Student: How does a nanobody grip a helical surface where greasy side chains lie among charged and polar ones?

Tutor: It has to cover the greasy parts without stranding polar groups away from water. Here that surface belongs to a tail fiber assembly protein from Enterobacter. All structures and binding effects are computed predictions and may be mistaken.

Student: The target sequence is: MRKFFSNTTRSFYWEEDKEVFDALGTWPADAVTVSEADWQSYQGVAPQWKLPAVDDNGEMYWIDDPSVDISAAVLRCNTERRDELLRKITQRAFPLLAAAAMKAATDEQKAELKNLQAYAVKLLNMTDLAEPKPAWPQIID

The starting nanobody, our first template, is: QVQLQESGGGLVQAGGSLRLSCAASGNTLIMDVAGWYRQAPGKEREFVAAINFNGSTNYADSVKGRFTISRDNAKNTVYLQMNSLKPEDTAVYYCASMLVGYWGQGTQVTVSS

Predicted starting complex, target first:
């Protein structure tokens, strides 16, 4: 049973359905036969910000989704991750900051607080959030 | 660069009230843990109150029940409502970003008998 893929619709089609689609005028003009192996590999969830595509020879590959500004998406995603990490650190640090401010922190709590504060400063000072693989600060020095 | 600006200090009679404000400019994430400290003449700077991004608070025992810290995230501002003021509350009050150690210039609060 032959399978087809259309770059216009980003969808798969089956030969057995062609007559119905032709009658409705909805069979894609650019439909290309694809292998069973490519069907199995490309029918599922795409990698992040990718779409399935087919070349003139029927070989499938992944392309960047043209509806996504990749640079903006990378910046947004990394900024959200930076903010999430900072909020987790802030939740851990808050009781330690209070204990230290009341002069009631143990030496272990002071050391933990110093480590959390150093990590938070590194996160706030990141300059590479627009890069695909930023240099993420490490929590434990 | 982050700047913290306190306002609302002044002279007030014992038993009175004041509301301090701290406005932050720059990266707003540094105010995720904000606080107030105070320093009276000849004394060490002491903790007064702190507030987390989620509204959790902590108070020094000497001010519990009299002072309330709050925040307005839309204005990137933290407040200290000070009620039932005592002469012992006389100090310069400092706003702080407690996680990363930024401080305002301070505002004078004077409570007279």
């Amino acid at each position: 049973m032959r399978k087809f893929f259309s770059n216009t619709t980003r969808s798969f089609y089956w030969e057995e359905d062609k007559e119905v689609f032709d009658a409705l005028g909805t069979w894609p003009a650019d439909a290309v036969t694809v292998s069973e192996a490519d069907w199995q590999s490309y029918q599922g969830v795409a990698p992040q910000w990718k779409l399935p595509a087919v070349d003139d020879n029927g070989e499938m590959y992944w392309i960047d989704d043209p509806s996504v500004d990749i640079s903006a998406a990378v910046l947004r995603c990394n900024t959200e991750r930076r903010d999430e990490l900072l909020r987790k650190i802030t939740q851990r640090a808050f009781p330690l900051l209070a204990a230290a401010a009341m002069k009631a922190a143990t030496d272990e709590q002071k050391a933990e607080l110093k480590n959390l504060q150093a990590y938070a400063v590194k996160l706030l000072n990141m300059t590479d959030l627009a890069e695909p693989k930023p240099a993420w600060p490490q929590i434990i020095d | 660069q982050v700047q913290l600006q306190e306002s609302g200090g002044g002279l007030v009679q014992a038993g009175g009230s004041l509301r301090l404000s701290c406005a932050a400019s720059g990266n707003t994430l540094i105010m995720d843990v904000a606080g107030w400290y105070r320093q009276a003449p000849g004394k060490e700077r002491e903790f007064v109150a702190a507030i987390n991004f989620n509204g959790s608070t902590n108070y020094a025992d000497s001010v519990k029940g009299r002072f309330t810290i709050s925040r307005d995230n839309a204005k990137n501002t933290v407040y200290l409502q000070m009620n039932s003021l005592k002469p012992e509350d006389t100090a310069v009050y400092y706003c702080a970003s407690m996680l990363v150690g930024y401080w305002g210039q301070g505002t004078q609060v004077t409570v007279s008998s």

Numbering is sequential along each chain, with no antibody scheme. What does D32E/V33Y do in the binder's CDR1?

Tutor: It ranks lower. In the template, D32 forms a salt bridge with target R87, and V33 lies against target F94 and L97. The variant has no reliable pose. Tyrosine may be too bulky there, but the two swaps can't be judged separately.

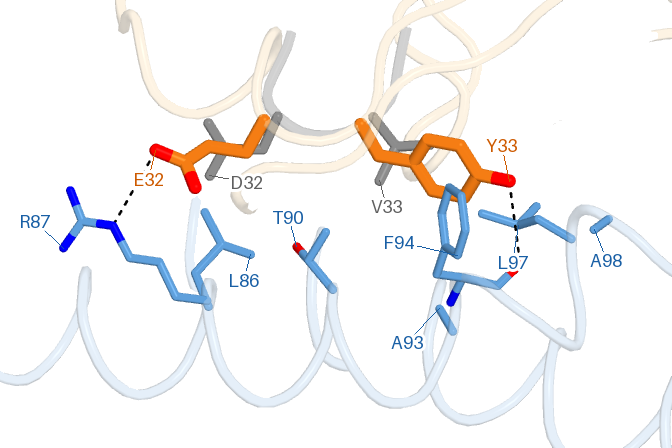
D32E/V33Y near target R87, F94 and L97, with old side chains gray, new ones orange and target residues blue. Dashes in these pictures mark polar contacts in a single prediction; the description keeps to bonds found in a majority of the models.

Student: And N52T, in CDR2?

Tutor: Predicted binding is essentially unchanged. Threonine touches target F94 as asparagine does, apparently an even trade between small polar residues. Binder L99 also picks up target I89, to no evident benefit. We keep N52.

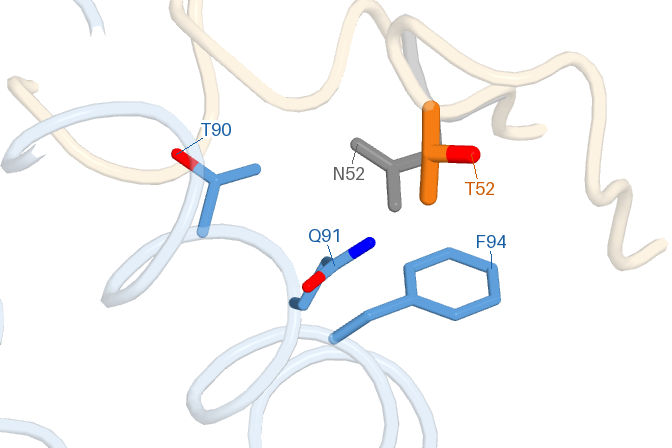
N52T beside target T90, Q91 and F94.

Student: What about L99N, in CDR3?

Tutor: It is predicted to bind far more weakly. L99 rests on target A120, and its backbone hydrogen-bonds to target Q117. Asparagine has the same backbone, yet no dependable pose emerges. I infer that the greasy side chain helps seat this loop, and a polar amide is a poor substitute.

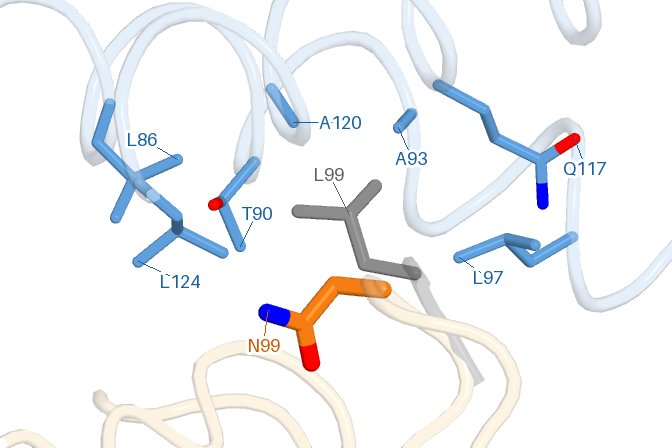
L99N overlaid on the template's pose, near target L97, Q117 and A120.

Student: How does D32Q/N58I, spanning CDR1 and CDR2, fare?

Tutor: It ranks higher and becomes the template. Q32 gives up the salt bridge to target R87 and lies against L86 and T90 instead. I58 keeps the contact with target A98, now through a hydrocarbon side chain that should suit alanine's methyl group. Either swap could be responsible, but the salt bridge is evidently dispensable in this pair.

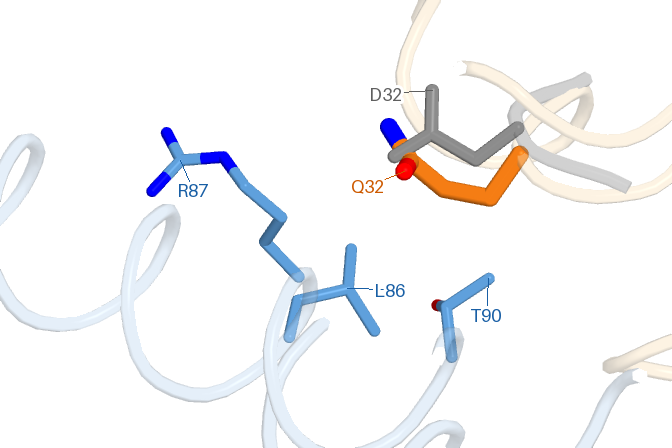
D32Q beside target L86, R87 and T90.

Student: What if we make N52D?

Tutor: The ranking hardly moves, so the template stays. Aspartate is close to asparagine in shape and still meets target F94. The charge seems tolerated, perhaps because it can still reach water.

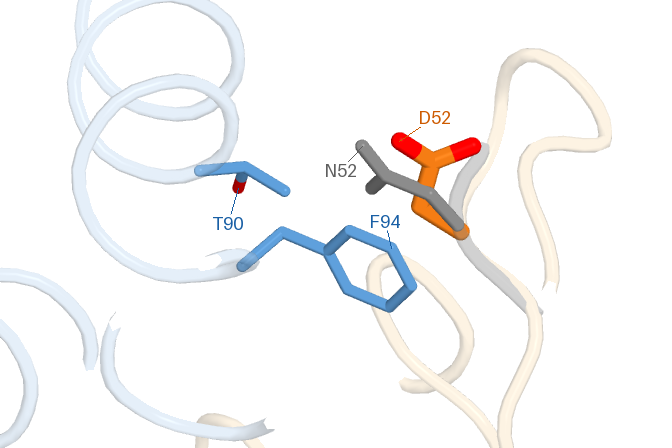
N52D near target T90 and F94.

Student: And S56L in CDR2 together with L99K?

Tutor: Predicted binding is sharply reduced, and no trustworthy pose remains. S56 only grazes target F94 in the template, whereas L99 sits on A120. Given L99N, I suspect the cost of bringing lysine's charge into greasy surroundings, though S56L may contribute.

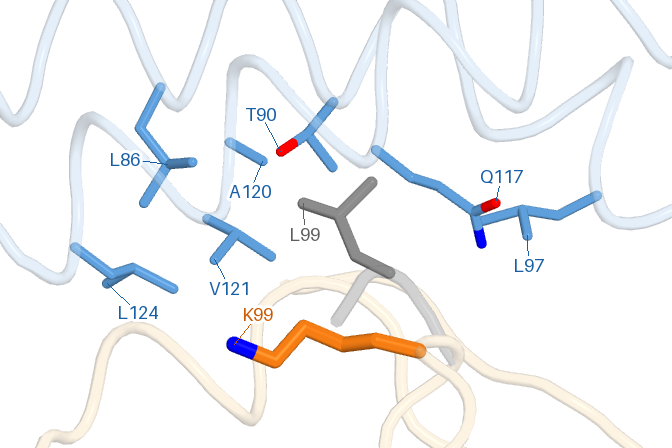
L99K overlaid on the template's pose, near target L97, Q117 and A120.

Student: What does N52M do?

Tutor: It is predicted to boost binding, and we carry it forward. Asparagine touches only target F94, while methionine also reaches T90 and Q91. Its long, flexible, nonpolar chain can probably follow the helix farther than the short residues can.

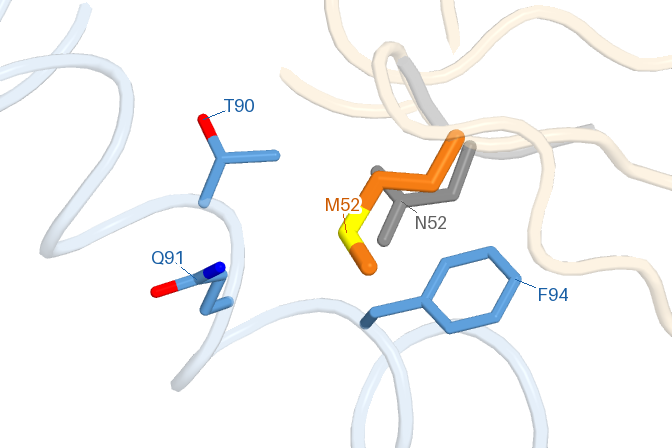
N52M with target T90, Q91 and F94.

Student: How about I58R?

Tutor: That ranks far lower. In the current template, I58 covers target F94 and A98, and with arginine no convincing pose is found. An aromatic ring and a methyl group offer no opposite charge, so covering them with arginine probably costs hydration for little return.

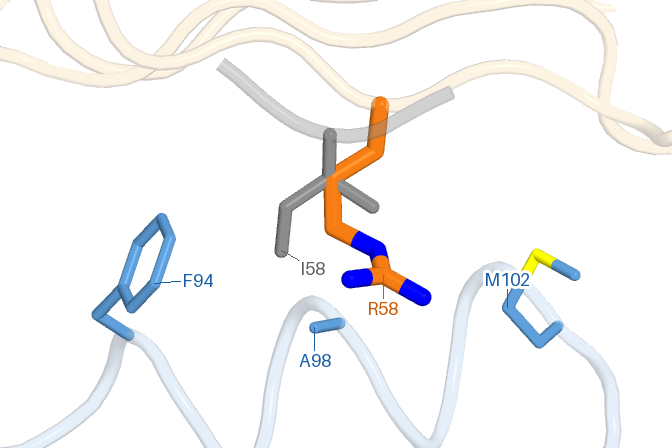
I58R near target F94, A98 and M102.

Student: And M52V?

Tutor: Predicted binding is weaker. Valine holds on to target F94 but loses T90 and Q91. Over in CDR3, V100 gains target A120 while L99 loses its backbone hydrogen bond to Q117. Valine is greasy too, so methionine's advantage seems to involve reach. M52 stays.

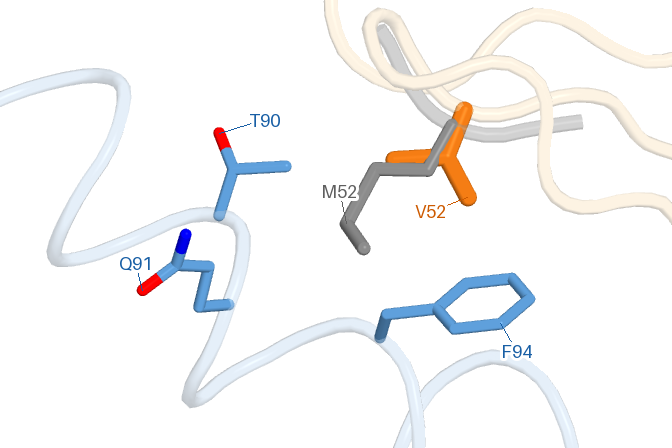
M52V beside target T90, Q91 and F94.

Student: What happens with Q32D plus Y59W, in CDR2?

Tutor: The pair is predicted to diminish binding greatly. D32 restores the salt bridge with target R87 but leaves L86 and T90. W59, like tyrosine, only brushes target M102. Binder L29 also loses target L124, while L99 gains T90. Neither swap can be blamed alone, but a salt bridge is clearly no guarantee of a better ranking.

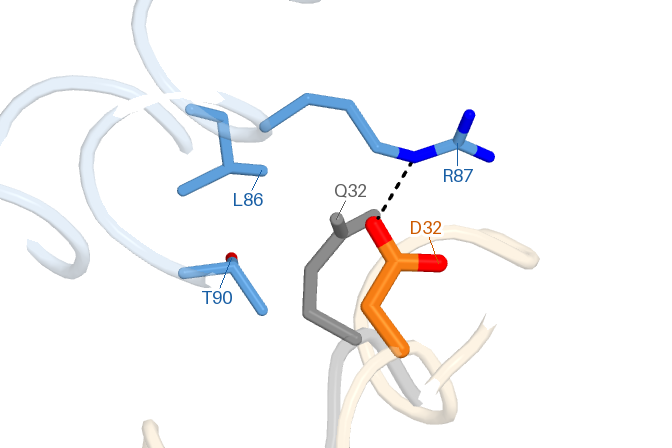
Q32D near target L86, R87 and T90.

Student: And Q32N/I58F?

Tutor: It ranks about level with the template, which we keep. The shorter N32 hydrogen-bonds to target T90 but no longer touches L86. F58 adds target A101 to F94 and A98, and binder S56 settles against F94. Gains and losses may cancel, or both swaps may be neutral.

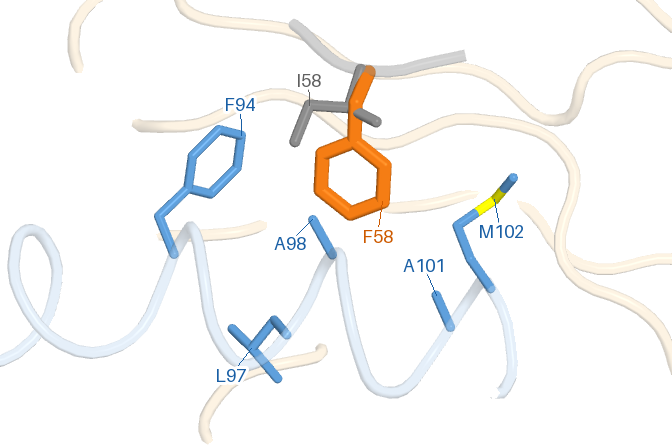
I58F with target F94, A98 and A101.

Student: What about Y59I?

Tutor: Predicted binding is about the same, so Y59 remains. Either side chain just skims target M102, which suggests a position at the margin of the interface.

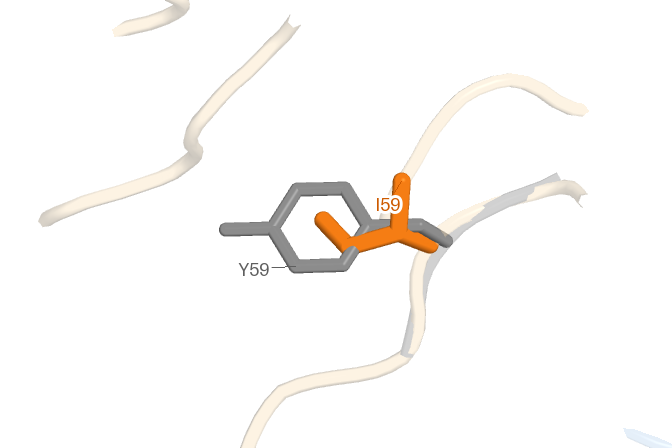
Y59I, with no target residue close enough to be drawn.

Student: How does V100F do, in CDR3?

Tutor: This variant is predicted to bind more tightly and becomes the template. Valine touches target V121 and L124, and phenylalanine adds A120, plausibly covering more of that nonpolar patch with its broad ring. Binder L99 also gains target L97, while L29 loses D83.

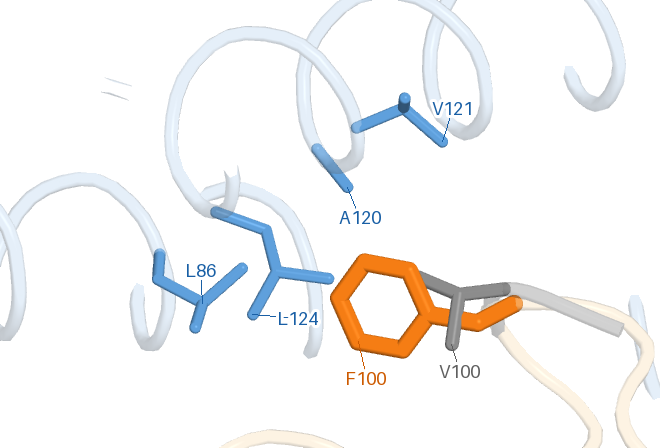
V100F beside target A120, V121 and L124.

Student: And M52P?

Tutor: It ranks lower. Proline keeps only target F94, dropping T90 and Q91, and binder L99 slips off target L97. As with valine, short reach is a likely cause, and proline may also constrain the loop's backbone.

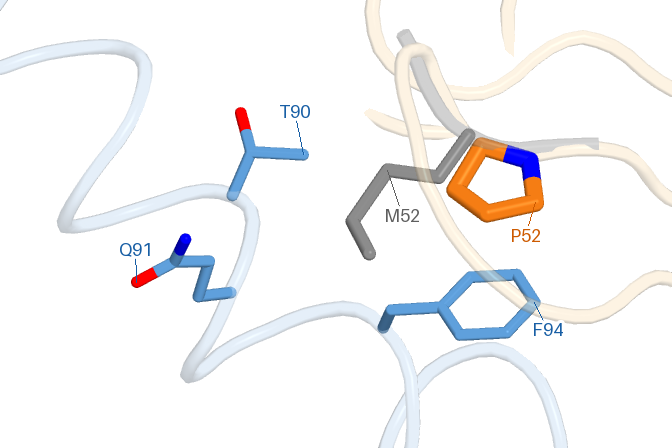
M52P near target T90, Q91 and F94.

Student: What does T57S change in CDR2?

Tutor: It leaves predicted binding much as it is, and we keep threonine. Both residues make only glancing contact with target F94, so the missing methyl group seems to matter little.

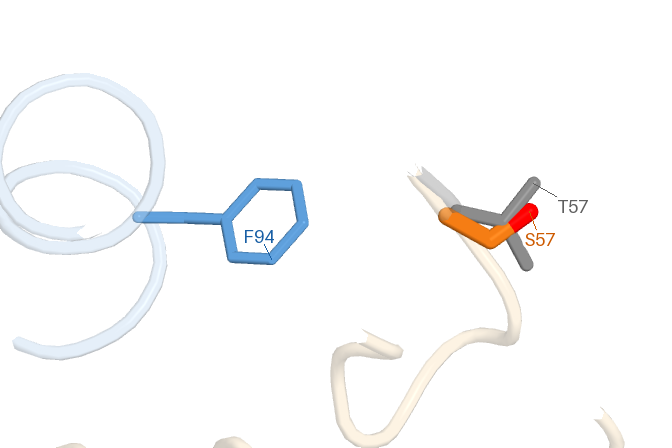
T57S near target F94.

Student: And N27W in CDR1 with L99D?

Tutor: Predicted binding is much weaker, with no credible pose. In the template, N27 touches target L124, while L99 lies on L97 and A120 and hydrogen-bonds through its backbone to Q117. A carboxylate there would fit the pattern of polar replacements faring badly, though the bulky tryptophan could also interfere.

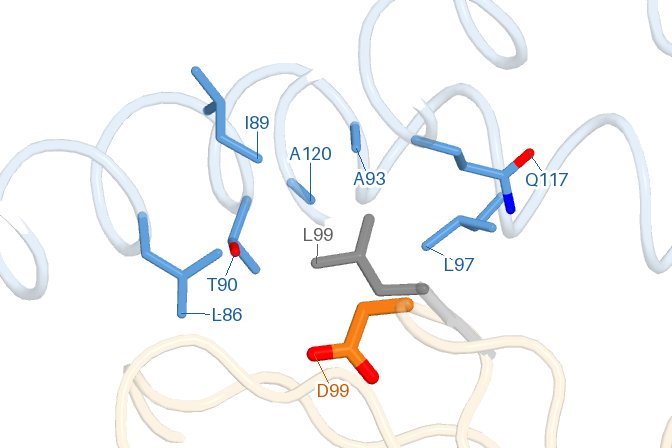
L99D overlaid on the template's pose, near target L97, Q117 and A120.

Student: Which design comes out best overall?

Tutor: The one carrying D32Q/N52M/N58I/V100F. It ranks far above the start, and its interface is predicted with confidence.

Its sequence is: QVQLQESGGGLVQAGGSLRLSCAASGNTLIMQVAGWYRQAPGKEREFVAAIMFNGSTIYADSVKGRFTISRDNAKNTVYLQMNSLKPEDTAVYYCASMLFGYWGQGTQVTVSS

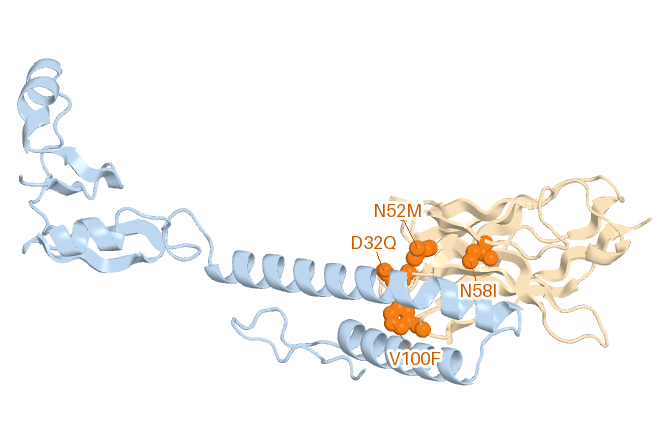
The final complex, with the target pale blue, the binder pale orange and the changed side chains as orange spheres.

Student: So what does this target want from a binder?

Tutor: The predictions favor nonpolar side chains with enough reach to cover its helices. That means methionine at binder position 52, across target T90, Q91 and F94, and phenylalanine at 100, over A120, V121 and L124. They favor keeping L99 against target L97 and A120, and a hydrophobic residue at 58 over F94 and A98. A neutral amide at 32 accompanies the best designs, though it is never tested alone.

Other binder residues complete the modelled interface, without individual tests. N27 and L29 meet target L124, V33 and M98 meet L97, F53 spans R87 to Q91, and framework F47 covers A101 and M102. Framework E44 forms a salt bridge with target K103, and the backbones of M98 and L99 hydrogen-bond to Q117.

The predictions argue against polar or charged residues at 99, arginine at 58, shortening M52, and pursuing the R87 salt bridge for its own sake. Conservative or smaller replacements at the marginal positions 57 and 59 appear to offer little.